# A nanobody against an enterobacterial molecular chaperone

The target is a molecular chaperone from Enterobacteriaceae, possibly a single domain of it: KLFYRPKAILPEKYSRWDNQLVLHKVSGGYRVENPTPYYMTVIGITAAPGQAVAQGFQTVMVAPKSSAMVKSAQFATPHVTTINDFGGKPTLPFRCNGDVCRAEVPKS

Our starting nanobody, numbered sequentially along the chain like the target, is: EVQLQASGGGLVQPGGSLRLSCAASGITSSIDLTSWYRQAPGKQREVVATIASFGGTRYQDSVEGRFTISRDMAKNTVYLQMNSLKPEDTAVYFCNAMSIEGQFKEYWGQGTQVTVSS

Modelled complex:
């Protein structure tokens, strides 16, 4: 719902915050940690790029500086799709070390 | 199922104006974001403007100050007022709607051609 708080759903213009999310494997899916000052809306977690999100996946808006449970199957390389500040839907691969998964950073 | 009908395209001279309309029907859940996209020949489709259901708007830098996105809630229609049109605005324009409450859903309308030429 996009009530009186449009910035909470649409991140700051030209900012990239999706690469700061941290996934923690937990029973039933992932706890998604959002260390940013903005709401981060997660619309899918998949095993590979371009893969359709599982039917029944519930969108989660993770509040600033907090975490939220996201029900999902667990994957070796979870691909997380979020909504960005232009209404786009970028997908990032996450690399897991044990139960903690972080976004893969492109090589420079 | 949600159906989006885009209209209002046409041929216009540089400096002219057009208003695009995106009428929605078959709405079974709230629409949270409505966007206009455009695709010029040989280029990737790009977002031009976005309006959130209760206020917020975002614009691509190249159109900010010239284009205005707005919504008529009673008609379930989103408009794109395009002023001071330039040849580089020539493209097929598409409307897009997203429902993000519950399961994510996305809908696309058919394109409407905008041509800006002398």
């Amino acid at each position: 719902k996009l009530f009186y708080r449009p910035k909470a759903i649409l991140p700051e213009k030209y900012s990239r915050w999706d690469n700061q999310l941290v996934l923690h494997k937990v029973s039933g899916g992932y706890r998604v940690e959002n260390p940013t000052p903005y709401y981060m809306t997660v619309i899918g977690i998949t095993a590979a790029p371009g893969q359709a999100v599982a039917q029944g996946f519930q969108t989660v808006m993770v509040a600033p500086k907090s975490s939220a449970m996201v029900k999902s199957a667990q994957f070796a390389t979870p691909h997380v799709t979020t909504i960005n500040d232009f209404g786009g839907k970028p997908t990032l691969p996450f690399r897991c070390n044990g139960d903690v998964c972080r976004a893969e950073v492109p090589k420079s | 199922e949600v159906q989006l009908q885009a209209s209002g395209g046409g041929l216009v001279q540089p400096g002219g104006s057009l208003r695009l309309s995106c009428a929605a029907s078959g709405i079974t859940s709230s629409i949270d974001l409505t966007s206009w996209y455009r695709q010029a020949p040989g280029k990737q489709r790009e977002v031009v403007a976005t309006i959130a259901s209760f206020g917020g708007t975002r614009y691509q830098d190249s159109v900010e100050g010239r284009f205005t996105i707005s919504r008529d809630m009673a008609k379930n229609t989103v408009y794109l007022q395009m002023n001071s049109l330039k040849p580089e605005d020539t493209a097929v324009y598409f409307c897009n709607a997203m429902s993000i409450e519950g399961q994510f859903k996305e809908y696309w309308g058919q394109g409407t051609q905008v041509t800006v030429s002398s």

All structures here are computed, and every verdict on binding comes from a prediction of the interface, never from a measurement.

## CDR1 and CDR3

We begin with L33E, which is predicted to perform worse against the target than the starting design, our reference. The binder's L33, in CDR1, only grazes the target's I83, and with glutamate there the model finds no reliable pose. A charge beside that hydrophobic side chain may be costly, since it would shed water without gaining a partner.

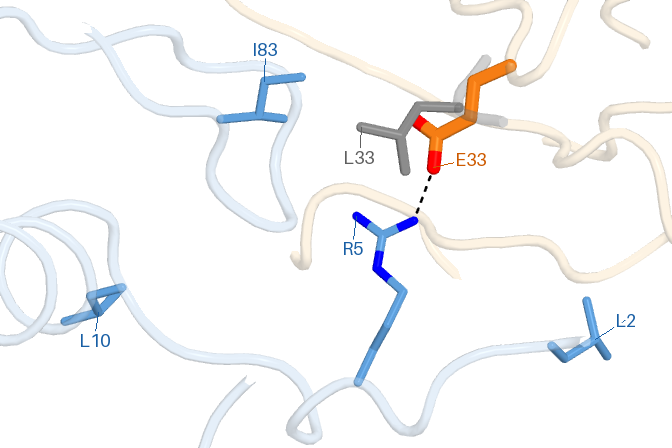
L33E near the target's L2, R5, L10 and I83, with the old side chain gray, the new one orange and target residues blue. These views use one predicted model apiece and draw its polar contacts as dashes; a bond that most other predictions lack is treated as absent in the text.

Now D32Y+S99T+Q103E, which looks in silico like a major upgrade. In CDR1, D32 hardly reaches the target's K1, whereas Y32 packs against its M61 and I83. In CDR3, E103 still rests on the target's G56 and adds a hydrogen bond to its backbone, while neither residue at 99 makes lasting contact. The pose shifts, bringing the binder's R58 against the target's D85 and the binder's I100 against its T41. Covering hydrophobic surface with a ring plausibly helps, but we cannot divide the credit. All three replacements enter the reference.

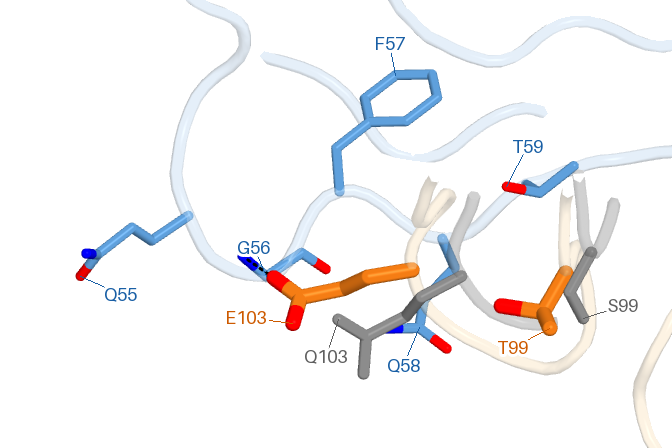
Q103E and S99T with the target's stretch from Q55 to T59.

Under L33Q+I100T, the interface is expected to become much weaker. In the reference, L33 brushes the target's I83, N84 and G87, and I100 lies against its T41 and T59. The variant has no dependable pose. Both replacements add polarity where nonpolar packing seems useful, though either could be responsible.

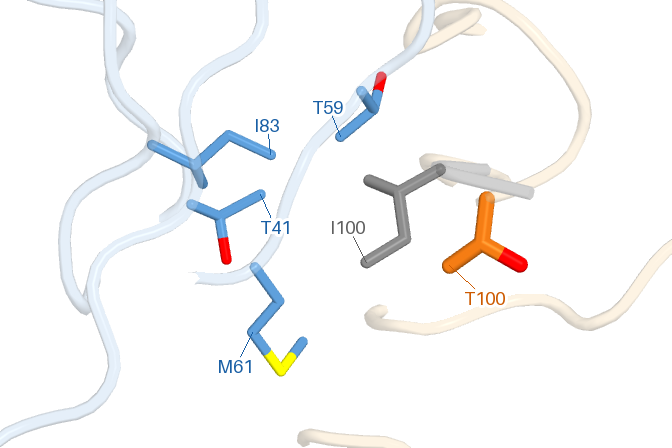
I100T laid onto the reference pose, with the target's T41, T59, M61 and I83.

At the same positions, L33M+I100V probably improves binding, according to the model. Flexible M33 settles against the target's I83 and G87. V100 keeps the packing on T41 and T59, and its backbone hydrogen-bonds to T59. The binder's Y32 gains packing and a hydrogen bond with the target's T41, and the binder's T50 moves its hydrogen bond from the backbone of F86 to that of D85. Staying hydrophobic while adjusting shape appears to suit this pair, and we carry both replacements forward.

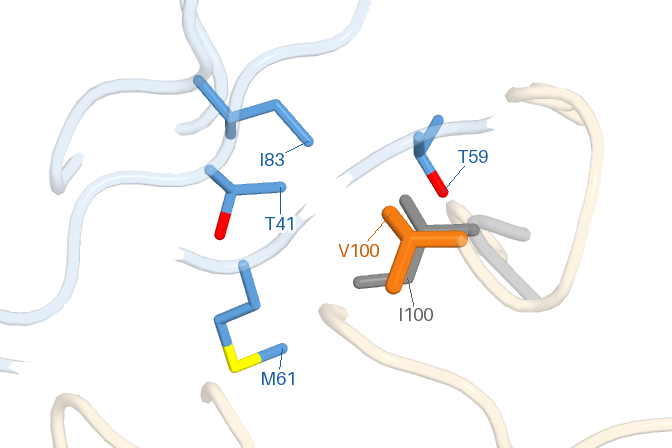
I100V with the target's T41, T59, M61 and I83.

## Around the target's T59, I83 and F86

The F104W design is predicted to perform far worse than the reference. F104, in CDR3, lies across the target's I43, I83 and K89. Tryptophan gains a backbone hydrogen bond to T59 but loses I83. The pose shifts, and the binder's V100 gives up both its packing on T41 and its own bond to T59. The larger ring seems to unseat the loop.

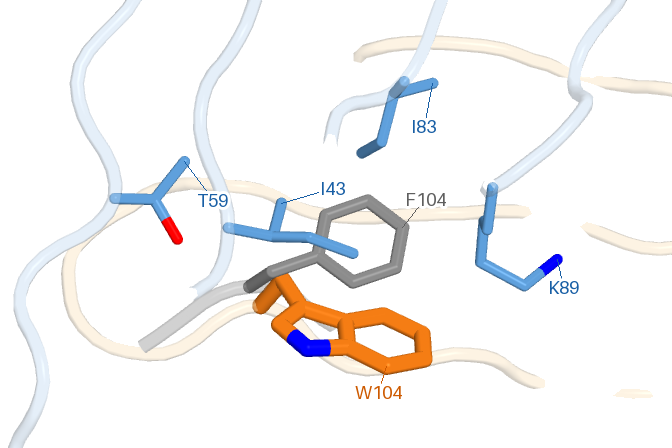
F104W with the target's I43, T59, I83 and K89.

Computationally, S35Y looks like a severe downgrade. The binder's S35, at the end of CDR1, only skims the target's F86, and tyrosine leaves the complex without a convincing pose. A light contact need not mean spare room, and the ring may simply not fit.

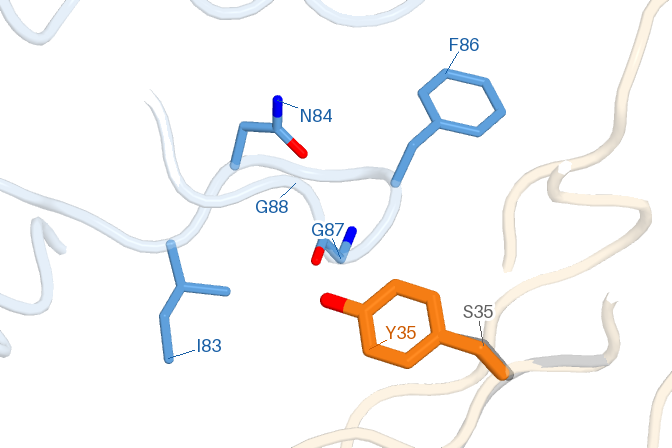
S35Y laid onto the reference pose, with the target's I83, N84, F86, G87 and G88.

With G102D, we expect a much weaker interface. This CDR3 glycine makes two hydrogen bonds from its backbone to the target's T59, one of them backbone to backbone. With aspartate, no reliable pose emerges. Glycine probably permits a close approach or a loop conformation that a side chain hinders.

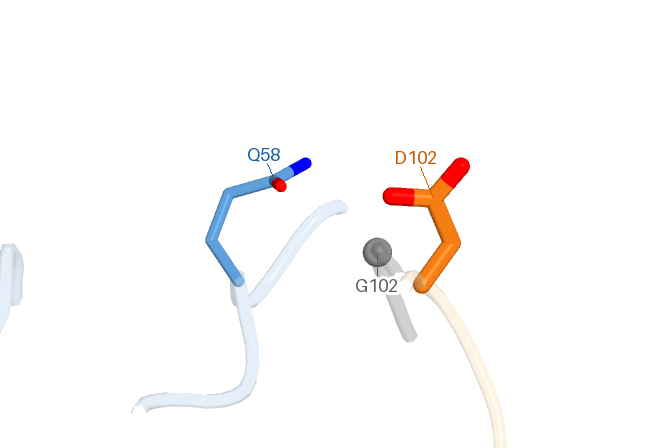
G102D beside the target's Q58.

## CDR2 and CDR3

A52K likely improves binding, the prediction says. Alanine at this CDR2 position has no persistent target contact, while lysine reaches the target's D85 and forms a salt bridge. The binder's M33 now packs against D85 too, although Y32 loses its packing on the target's T41, and F54 on its Y39. The new charge pair appears to outweigh those losses, and K52 joins the reference.

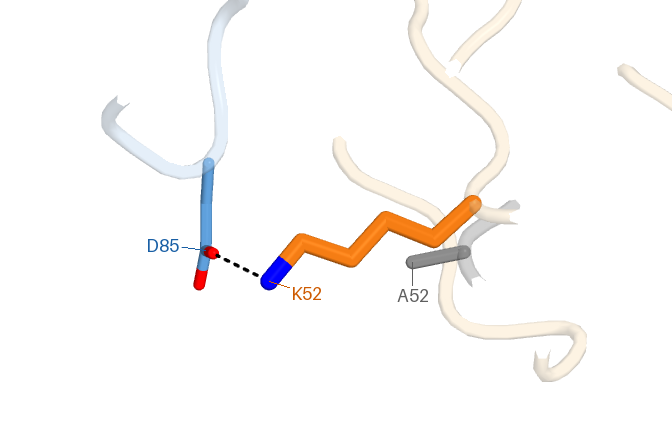
A52K with the target's D85.

Against the target, Y59A+G102P+F104Y is predicted to fare far worse than the reference. The binder's position 59, in CDR2, is only just in touch with the target's F86 either way. P102 keeps the backbone-to-backbone bond with T59 but loses the other, and proline notably has no amide hydrogen to donate. Y104 retains the ring's packing partners and adds a hydrogen bond to K89, while the binder's V100 comes off T41. A distorted CDR3 is plausible, but no single replacement can be blamed.

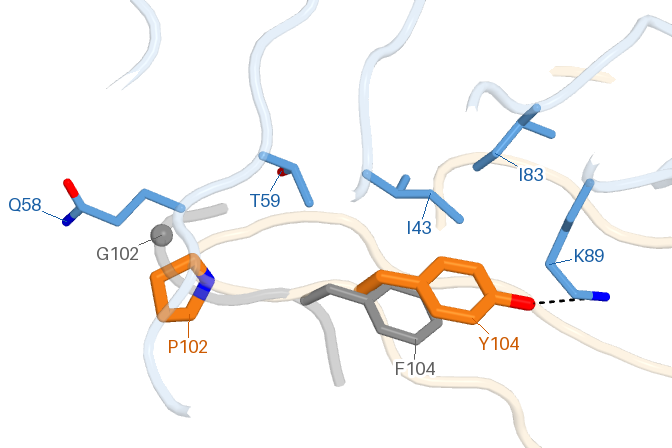
F104Y and G102P with the target's I43, Q58, T59, I83 and K89.

F54V looks like a wash in silico, so the reference stays. F54, in CDR2, has only a glancing contact with the target's M61, and valine has no consistent contact. This ring apparently contributes little.

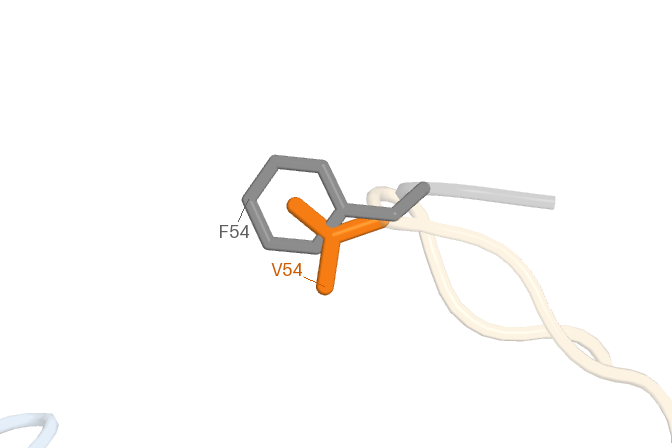
F54V, with the old binder laid onto the new pose and no target residue close enough to draw.

Under F104V, the modelled interface becomes weaker. Valine holds on to the target's I43 but loses I83 and K89. As the pose shifts, the binder's E103 leaves the target's G56, and renewed packing of Y32 on T41 and F54 on Y39 does not compensate. With tryptophan also disfavored, this site seems to select for a particular size and shape.

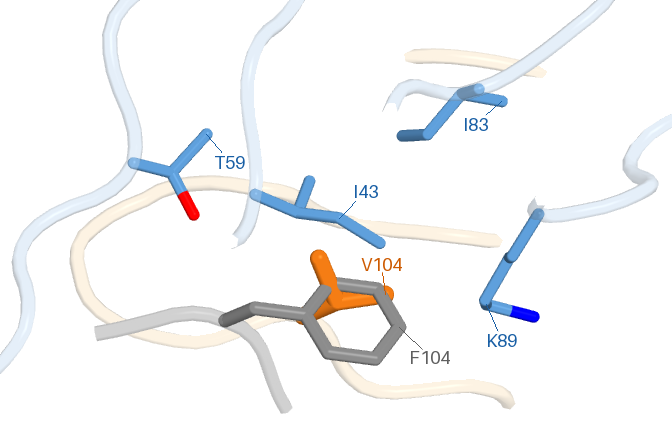
F104V with the target's I43, T59, I83 and K89.

F54G+E106Y probably impairs binding badly, by our predictions. G54 makes no lasting contact. In CDR3, E106 gives up its salt bridge with the target's K89, and the tyrosine, in a different pose, packs against P49 and T91 and hydrogen-bonds to the T91 backbone. Since valine was tolerated at 54, the lost salt bridge is the likelier cause, though glycine could also loosen CDR2.

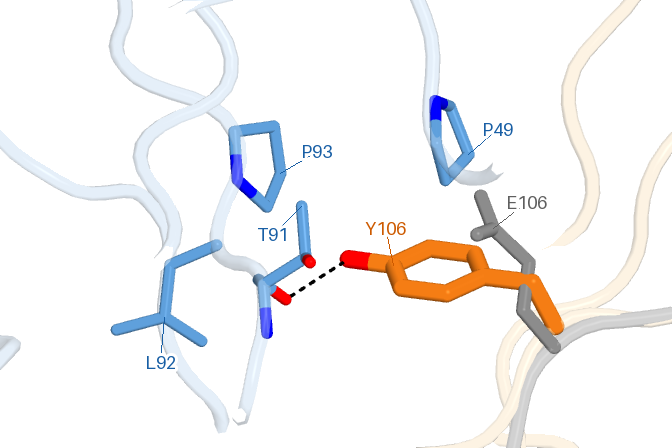
E106Y with the target's P49, T91, L92 and P93, the old binder laid onto the new pose.

## Around the target's T41 and D85

The Y32L+Y59L design is predicted to perform worse than the reference. The binder's Y32 hydrogen-bonds to the target's T41 and packs against M61 and I83, whereas leucine manages only packing on T41. Position 59 remains at the fringe of the target's F86. The contacts point toward the loss of Y32's ring and hydroxyl, although that replacement is not tested alone.

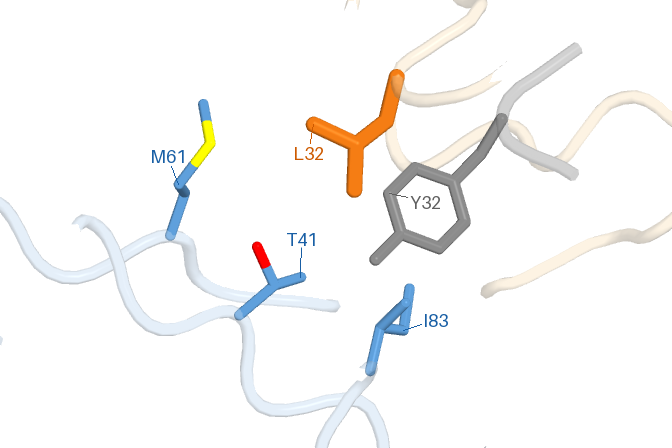
Y32L with the target's T41, M61 and I83.

In the calculations, V100L+F104R looks like a steep downgrade. The reference has V100 against the target's T41 and T59, and F104 across I43, I83 and K89, but this variant finds no trustworthy pose. Arginine would bring a positive charge to two isoleucines and a lysine, and leucine's different branching may also fit poorly.

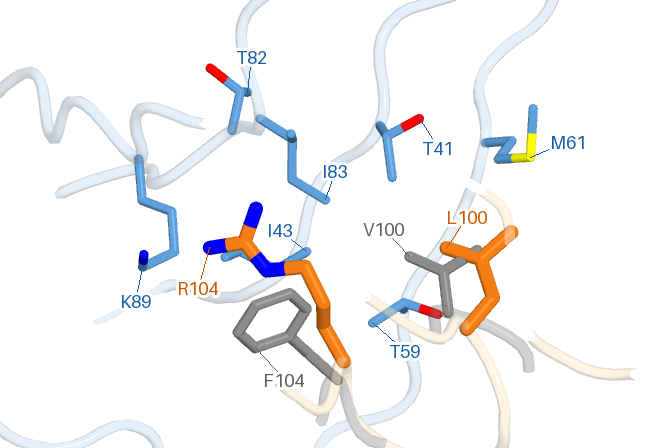
F104R and V100L laid onto the reference pose, with target residues including T41, I43, T59, I83 and K89.

With R58E+V100S, the interface is expected to weaken sharply. The binder's R58, in CDR2, packs against the target's D85 and F86 and forms a salt bridge with D85. The variant yields no credible pose. Glutamate would turn that attraction into repulsion, and serine would remove nonpolar bulk beside the target's T41, so both may contribute.

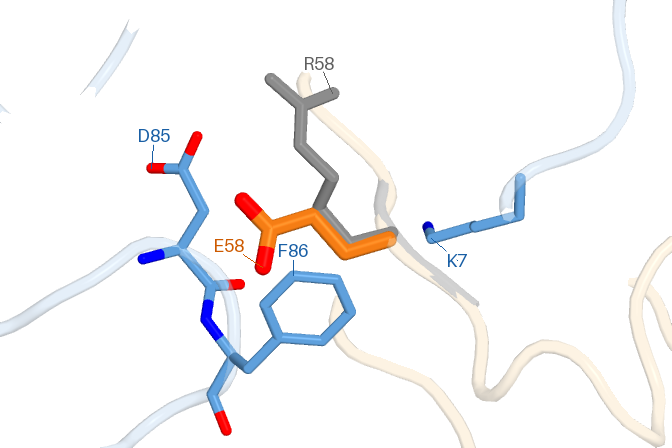
R58E laid onto the reference pose, with the target's K7, D85 and F86.

R58F+F104L probably impairs binding in the model. F58 still packs against the target's D85 and F86 but cannot form the salt bridge, and L104 keeps I43 and K89 but misses I83. The binder's F54 regains the target's Y39, while M33 loses D85 and T50 loses both D85 and F86. Hydrophobic replacements seem to preserve only part of what these two positions offer.

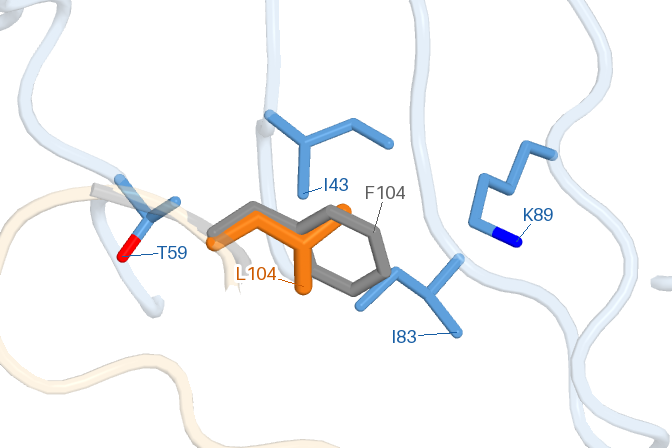
F104L with the target's I43, T59, I83 and K89, the old binder laid onto the new pose.

M33V+R58D+E101D is predicted to perform far worse against the target than the reference. In the reference, M33 packs against the target's D85 and G87, R58 pairs with D85, and E101, in CDR3, just grazes T59. The variant has no reliable pose. Another acid facing D85 is a reasonable suspect, as is valine's shorter reach, but their effects cannot be separated.

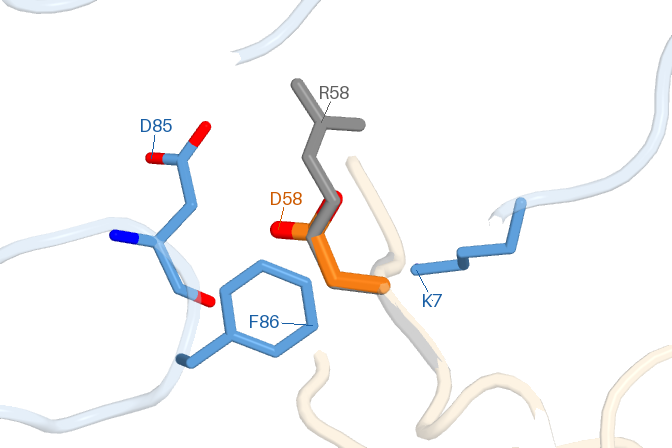
R58D laid onto the reference pose, with the target's K7, D85 and F86.

## The whole interface

The best design overall carries D32Y+L33M+A52K+S99T+I100V+Q103E. It has a confidently modelled interface and is predicted to bind far better than the start.

Its sequence is: EVQLQASGGGLVQPGGSLRLSCAASGITSSIYMTSWYRQAPGKQREVVATIKSFGGTRYQDSVEGRFTISRDMAKNTVYLQMNSLKPEDTAVYFCNAMTVEGEFKEYWGQGTQVTVSS

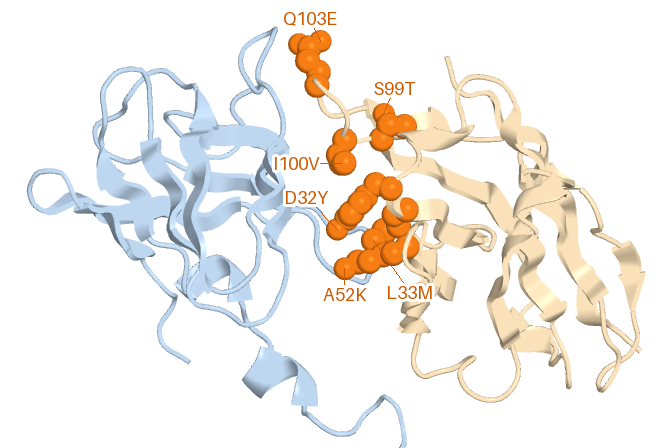
The whole final complex, with the target pale blue, the binder pale orange and side chains that differ from the start as orange spheres.

So what does this target want? Over its T41, I43, M61 and I83, the predictions favor closely fitted, largely nonpolar side chains: the binder's tyrosine at 32, valine at 100 and phenylalanine at 104. Methionines at 33 and 98 extend that packing toward the target's G87, and the binder's V47 and T50 meet its F86. Glycine at 102 bonds to the target's T59, with E103 holding the G56 backbone nearby.

They also favor complementary charges, with the binder's K52 and R58 facing the target's D85, and E106 facing its K89. Some of these preferences rest on combined replacements, while the evidence for K52, G102 and F104 includes single ones.

What they disfavor is an acid at 33 or 102, a bulky ring at 35, and tryptophan or valine at 104. More tentatively, they argue against acids at 58, polar side chains at 100 and giving up the charge at 106.